# Tuning a minibinder against a halobacterial DUF7344 protein

The starting design is a 93-residue minibinder that rests two helices and an N-terminal loop against a largely helical face of its target, a DUF7344 domain-containing protein from Halobacteria.

Starting design: SRPRLRFRFRFKDEESFKEQLKYFQSKLEEFKKGEFKKMEPQELEIMLDLFDIFIEDAEKYLKENPNEELKKIFEEYKKEAEEILAKIKKLLQ

Target: MSDDGFRDSGDGNTSESPVPDSITRNQTVTEGLDIVCSLLASPRRRYLLYYLLSLDDAVGELDAAVNAVQAYEAAGNRTDNPPPRESLKIDLHHNHLPRLAETRNCAYDRRRGTIRFTPHPTLEELVEHTRYKELN

This is the structural model for those sequences.
Amino acid sequence: MSDDGFRDSGDGNTSESPVPDSITRNQTVTEGLDIVCSLLASPRRRYLLYYLLSLDDAVGELDAAVNAVQAYEAAGNRTDNPPPRESLKIDLHHNHLPRLAETRNCAYDRRRGTIRFTPHPTLEELVEHTRYKELN
Amino acid sequence: SRPRLRFRFRFKDEESFKEQLKYFQSKLEEFKKGEFKKMEPQELEIMLDLFDIFIEDAEKYLKENPNEELKKIFEEYKKEAEEILAKIKKLLQ
Repeated sequence: MSDDGFRDSGDGNTSESPVPDSITRNQTVTEGLDIVCSLLASPRRRYLLYYLLSLDDAVGELDAAVNAVQAYEAAGNRTDNPPPRESLKIDLHHNHLPRLAETRNCAYDRRRGTIRFTPHPTLEELVEHTRYKELN
Repeated sequence: SRPRLRFRFRFKDEESFKEQLKYFQSKLEEFKKGEFKKMEPQELEIMLDLFDIFIEDAEKYLKENPNEELKKIFEEYKKEAEEILAKIKKLLQ
């Protein structure tokens, strides 16, 4: 039984309380919409999701994700000061991939840097919708 | 040309439709209170899209599955929703 969910969830998110296990198990389709919209609120997390959506076998790698997100950010960025690759990798590793894993939309092996994309059907469909609007 | 995939609401049965309508009624009440102002801009844009898509898909469902009482409830919601959403979209321009 691993129900010590305060270990990671309280760090860095002072305005958001840890979610109890009972709430995550009681998600309805409508509660899922709130979570999906929140996941899509970050441009960088959207780019990560577009990379994951492109995978033929639903298996990705952290370094490949970094390369893909970097390319997406470069294509959409009109400024002379793109983010450093190291900063991007840190952000994906410590923030975005853990958030997707916490919401059960991927399995992230931190030691191997491997990602298995396991999206809820609602997330998958809305990511495809958002990708079309944002990239076209 | 049309997008390859487009998000759509699907209603398994009338109970599912009623549950999703209640969700959007509740979200509309939150928007009427101004809670959309606390949302991230991209999150708000996505939610506005979902309101529009739901209205479109709900109309199709009710046309294919007639229910006079449910149609009246939906039409009252739709009228109010379109008024509020139009104001919010204008504020975002």

Every binding verdict here comes from scoring the interface of a predicted structure; nothing is measured.

The binder's Phe7, Phe9, Ile46 and Leu50 cover a hydrophobic patch formed by target Leu33, Leu40 and Leu126. Around it, binder Arg10, Lys27 and Asp49 form salt bridges with target Glu125, Asp34 and Lys133, respectively. Each trial mutates the best binder so far, called the template, and is judged against it.

## Trial 1

Q: What does R6K/Q20R/Y23R do in the loop and first helix?

A: It is expected to reduce affinity sharply. Binder Gln20 and Tyr23 normally lie against target Thr30, with the tyrosine also touching Leu33 and hydrogen-bonding to Asp34. The variant cannot be placed reliably. Losing the ring may contribute, but the mutations are not separated.

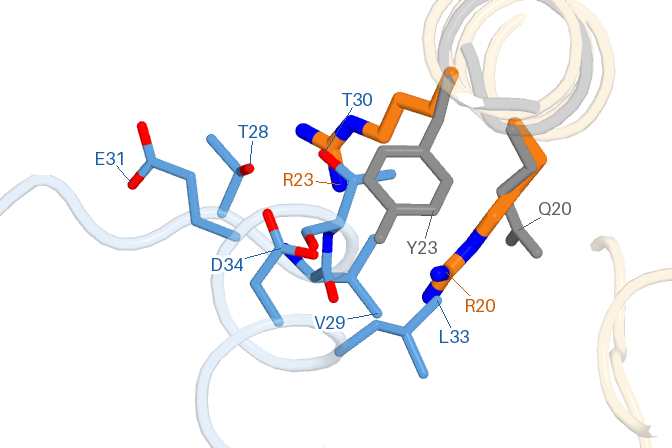
Y23R and Q20R, laid onto the template's pose near target Thr30, Leu33 and Asp34, with old side chains gray, new ones orange and target residues blue. In every panel, a dashed line is a polar contact in that particular model; the text follows the consensus of the predictions, so the two can differ.

## Trial 2

Q: How does D49Y, in the second helix, fare?

A: It is superior by the score and becomes the template. Asp49's salt bridge to target Lys133 gives way to a ring lying on Leu126 and His129, while binder Glu45 gains a hydrogen bond to that histidine. In this setting, the extra packing probably outweighs the lost charge pair.

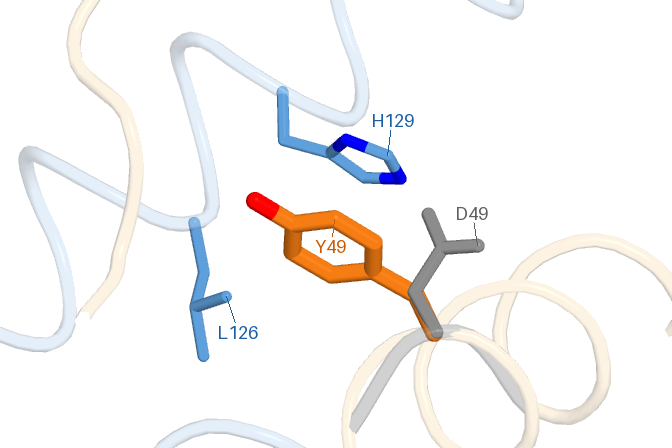
D49Y beside target Leu126 and His129, with the old binder laid onto the new pose.

## Trial 3

Q: What follows from R6W in the loop?

A: A large drop in affinity is expected. Arg6 has no stable partner, and tryptophan only grazes target Glu125 and His129. Binder Leu5 loses its contact with Glu125, suggesting that the bulky ring disturbs this template's loop.

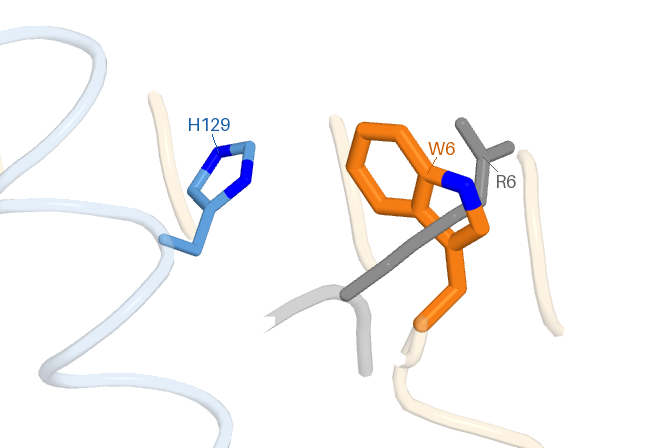
R6W near target His129.

## Trial 4

Q: How does the second helix respond to Q42E/E43Q/Y49D?

A: The variant is far inferior by the score. Binder Gln42 touches target Arg46 and Glu134; in a shifted pose, Glu42 pairs with Arg78 but sits near Glu134, which may repel it. Position 43 stays on target Ala41. Asp49 regains the Lys133 bridge but gives up the ring's packing. No single mutation can be blamed.

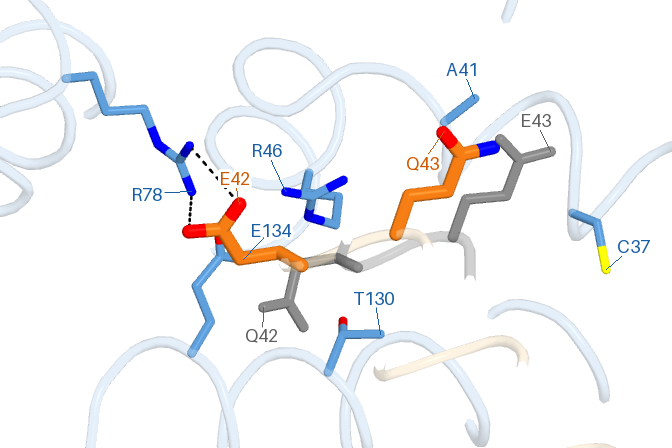
Q42E and E43Q among target Ala41, Arg46, Arg78 and Glu134.

## Trial 5

Q: What is the effect of R4K/E43M/L50Y?

A: It is expected to reduce affinity greatly. In the template, loop residue Arg4 brushes target Glu128, while Glu43 and Leu50 rest on target Ala41 and Leu126. No dependable pose emerges afterwards. One possibility is that tyrosine is too large and polar for the leucine's place.

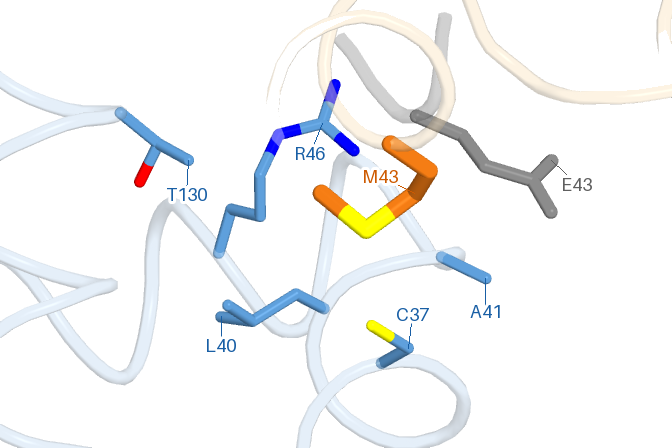
E43M near target Cys37, Leu40 and Ala41.

## Trial 6

Q: Does E45N, in the second helix, change anything?

A: The score is about level, so the template stays. Asparagine gives up Glu45's hydrogen bond to target His129 and its contact with Lys133. The pose shifts and binder Ile46 meets target Leu126, which may compensate.

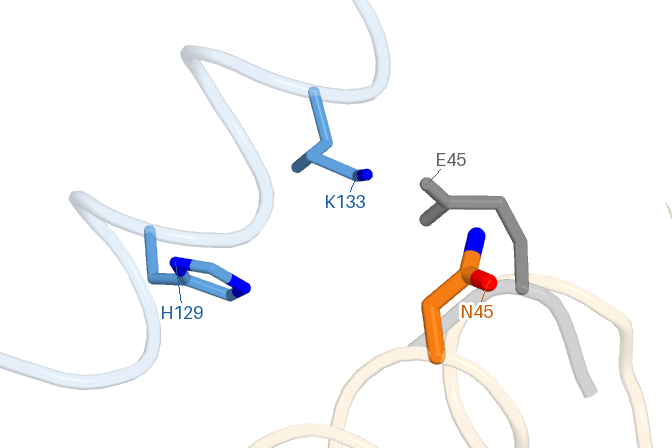
E45N beside target His129 and Lys133.

## Trial 7

Q: How does R8M/K27R/Y49H compare with the template?

A: By the score, it is much inferior. Met8 loses a glancing contact with target Glu125, and Arg27, though still positive, does not keep the lysine's bridge to Asp34. His49 reaches target His129 but no longer Leu126. Either of the last two losses could matter.

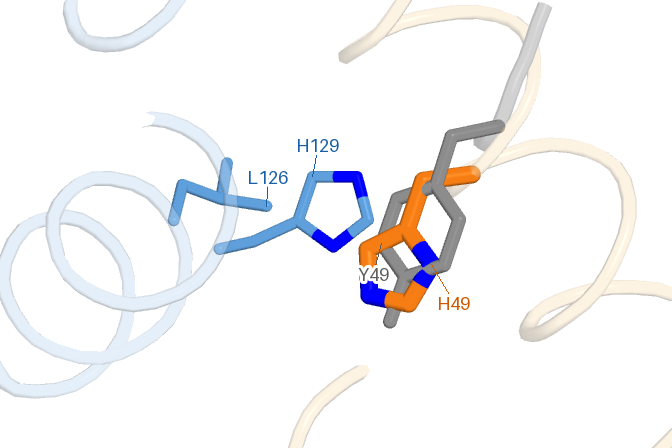
Y49H beside target Leu126 and His129.

## Trial 8

Q: What comes of R4Q/E43L/L50I?

A: Predicted affinity falls steeply. Gln4 remains peripheral, Leu43 touches target Cys37 as well as Ala41, and position 50 moves from target Leu126 to Leu33. Binder Phe7 also leaves Leu126. Uncovering that leucine may be costly, although gains elsewhere, including backbone hydrogen bonds to target Glu125, leave the explanation uncertain.

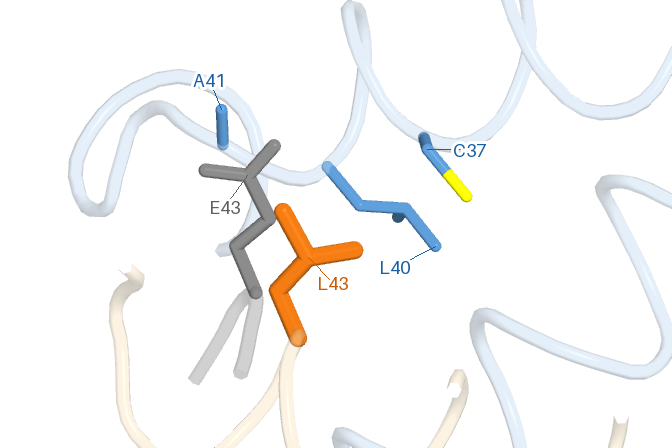
E43L near target Cys37, Leu40 and Ala41.

## Trial 9

Q: What happens when F9Y adds a hydroxyl to the loop?

A: The mutation is expected to reduce affinity severely. Binder Phe9 sits on target Leu33, whereas the tyrosine variant has no trustworthy pose. A polar group is probably hard to accommodate on this hydrophobic patch.

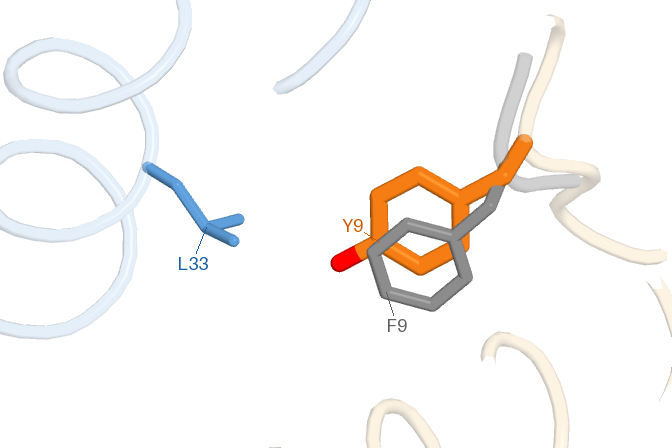
F9Y beside target Leu33.

## Trial 10

Q: What does M47W do in the second helix?

A: It is expected to enhance affinity and joins D49Y in the template. Met47 only skims target Cys37, while tryptophan lies against both Cys37 and Leu33. As the pose adjusts, binder Phe7 and Phe9 reach target Val29, and Ile46 reaches Leu126. The broad indole seems to fill space that methionine leaves open.

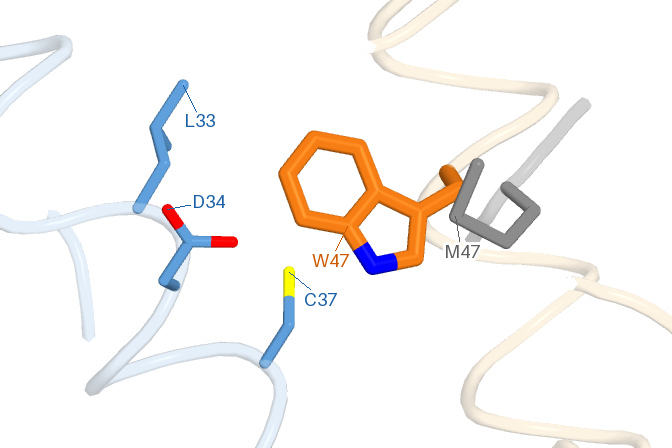
M47W beside target Leu33, Asp34 and Cys37.

## Trial 11

Q: How does the loop take F9Q?

A: The result is far inferior by the score. Phe9's contacts with target Val29 and Leu33 vanish, glutamine finds no lasting partner, and the pose moves. Together with F9Y, this suggests that the position needs a nonpolar side chain.

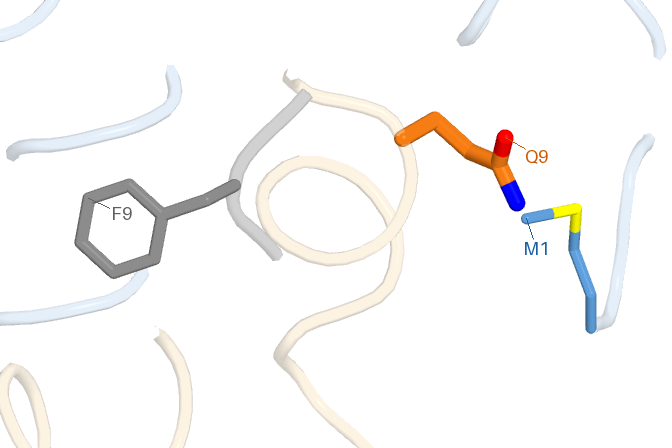
F9Q with target Met1, the old binder laid onto the new pose.

## Trial 12

Q: How does R6W fare with Trp47 present?

A: It is expected to reduce affinity. An unengaged arginine becomes a ring that merely brushes target Glu125, and binder Gln42 loses touch with target Glu134. These small differences do not clearly explain the decline.

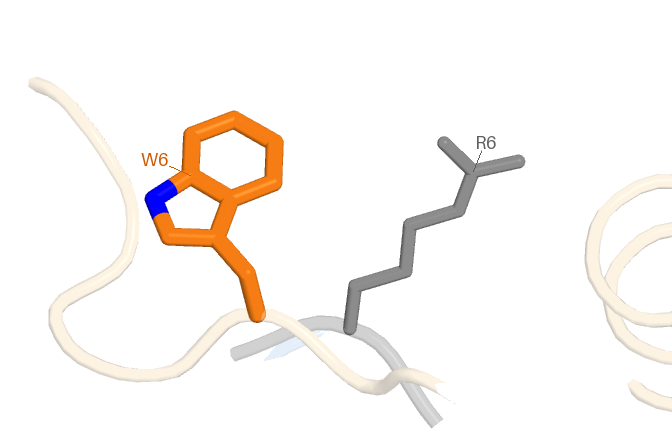
R6W, with no target residue close enough to draw.

## Trial 13

Q: Where does L5V/Q20T/E43K rank?

A: It is inferior by the score. Val5 keeps the contact with target Glu125, and Lys43 those with Cys37 and Ala41, but the shorter Thr20 lets go of target Thr30, and the pose shifts. That loss or the charge reversal at 43 may be responsible.

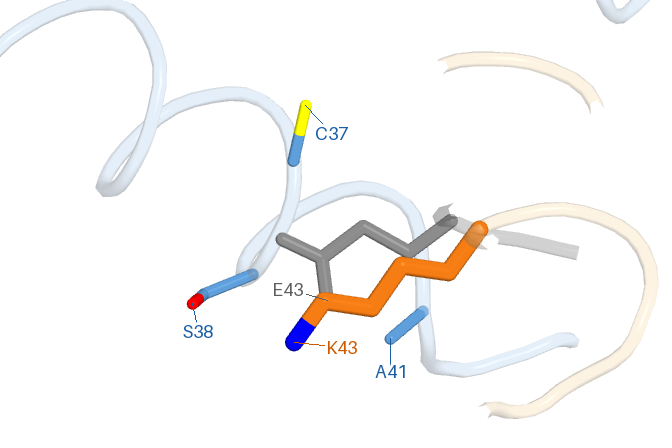
E43K beside target Cys37, Ser38 and Ala41.

## Trial 14

Q: What does Y23E do in the first helix?

A: Reduced affinity is expected. Glutamate still touches target Thr30 but loses the tyrosine's packing on Leu33 and hydrogen bond to Asp34. Both loop phenylalanines also leave target Val29. An acid is plausibly a poor match for a leucine and an aspartate.

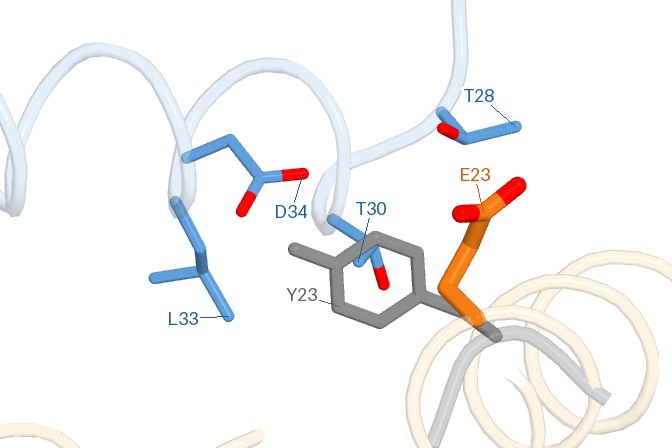
Y23E near target Thr30, Leu33 and Asp34.

## Trial 15

Q: What results from R6W/Q42D/Y49D?

A: The combination is expected to enhance affinity, and all three mutations enter the template. In a shifted pose, Asp42 turns glutamine's simple contact with target Arg46 into a salt bridge and leaves Glu134 for Ala41. Asp49 gives up target Leu126 but hydrogen-bonds to His129 and pairs with Lys133. Trp6, replacing an idle arginine, just grazes His129, and binder Arg10 regains its bridge to target Glu125.

Better charge pairing is a plausible cause, but no mutation earns the credit alone. R6W by itself is inferior in trials 3 and 12, and Tyr49 beats aspartate in trial 2, so context appears to matter.

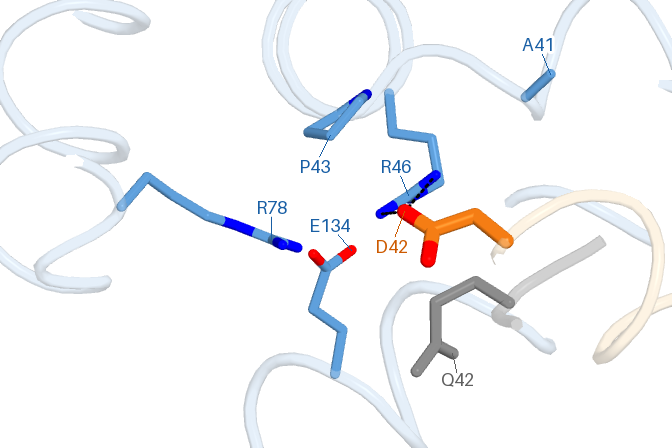
Q42D among target Ala41, Arg46, Arg78 and Glu134.

## Trial 16

Q: What happens when E43Q removes a charge from the second helix?

A: Expected affinity is essentially unchanged, and the template is kept. Glutamine retains target Cys37 and Ala41 while losing Ser38, which suggests that the negative charge is dispensable here.

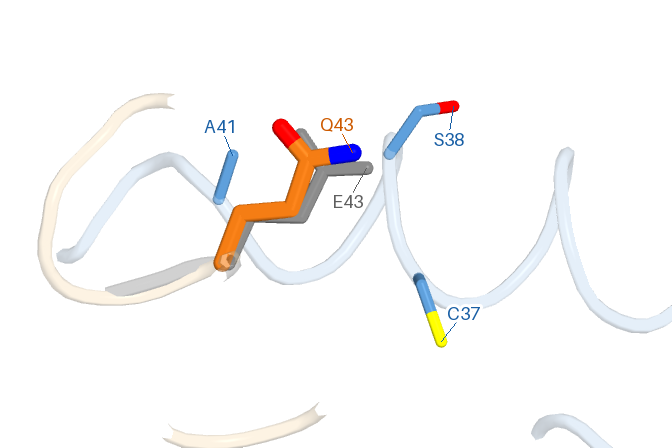
E43Q beside target Cys37, Ser38 and Ala41, with the old binder laid onto the new pose.

## What the target wants

The best design is that of trial 15, far superior to the start by the score and with a confidently predicted interface. It carries R6W/Q42D/M47W, with position 49 back at its original aspartate.

Final design: SRPRLWFRFRFKDEESFKEQLKYFQSKLEEFKKGEFKKMEPDELEIWLDLFDIFIEDAEKYLKENPNEELKKIFEEYKKEAEEILAKIKKLLQ

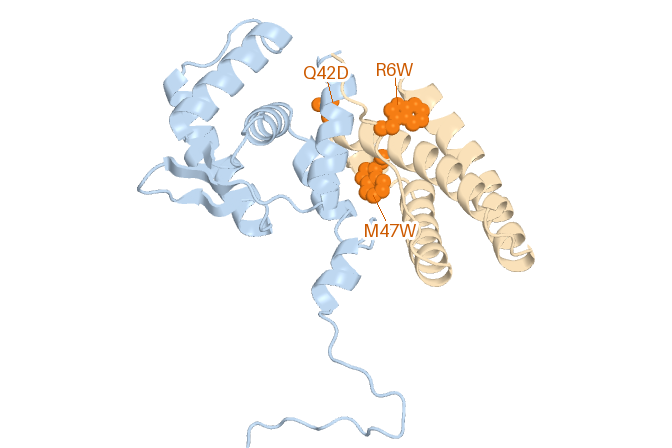
The final complex, with the target pale blue, the binder pale orange and side chains that differ from the start as orange spheres.

The predictions favor hydrophobic cover over target Val29, Leu33, Cys37, Leu40 and Leu126. The binder supplies it through Phe7 and Phe9 in the loop, and Ile46, Leu50 and the large ring of Trp47 in the second helix. Tyr23 adds both packing and a hydrogen bond to target Asp34.

At the rim, the favored design matches charges: binder Arg10 with target Glu125, Lys27 with Asp34, Asp42 with Arg46, and Asp49 with Lys133. Binder position 49 can use tyrosine or aspartate depending on context, while Gln43 and Asn45 are each tolerated where tried alone.

The predictions argue against polar replacements for Phe9, an acid at 23, and Trp6 introduced by itself. Glu42, Lys43, Arg27 and replacements for Leu50 also deserve caution, though they appear only alongside other mutations.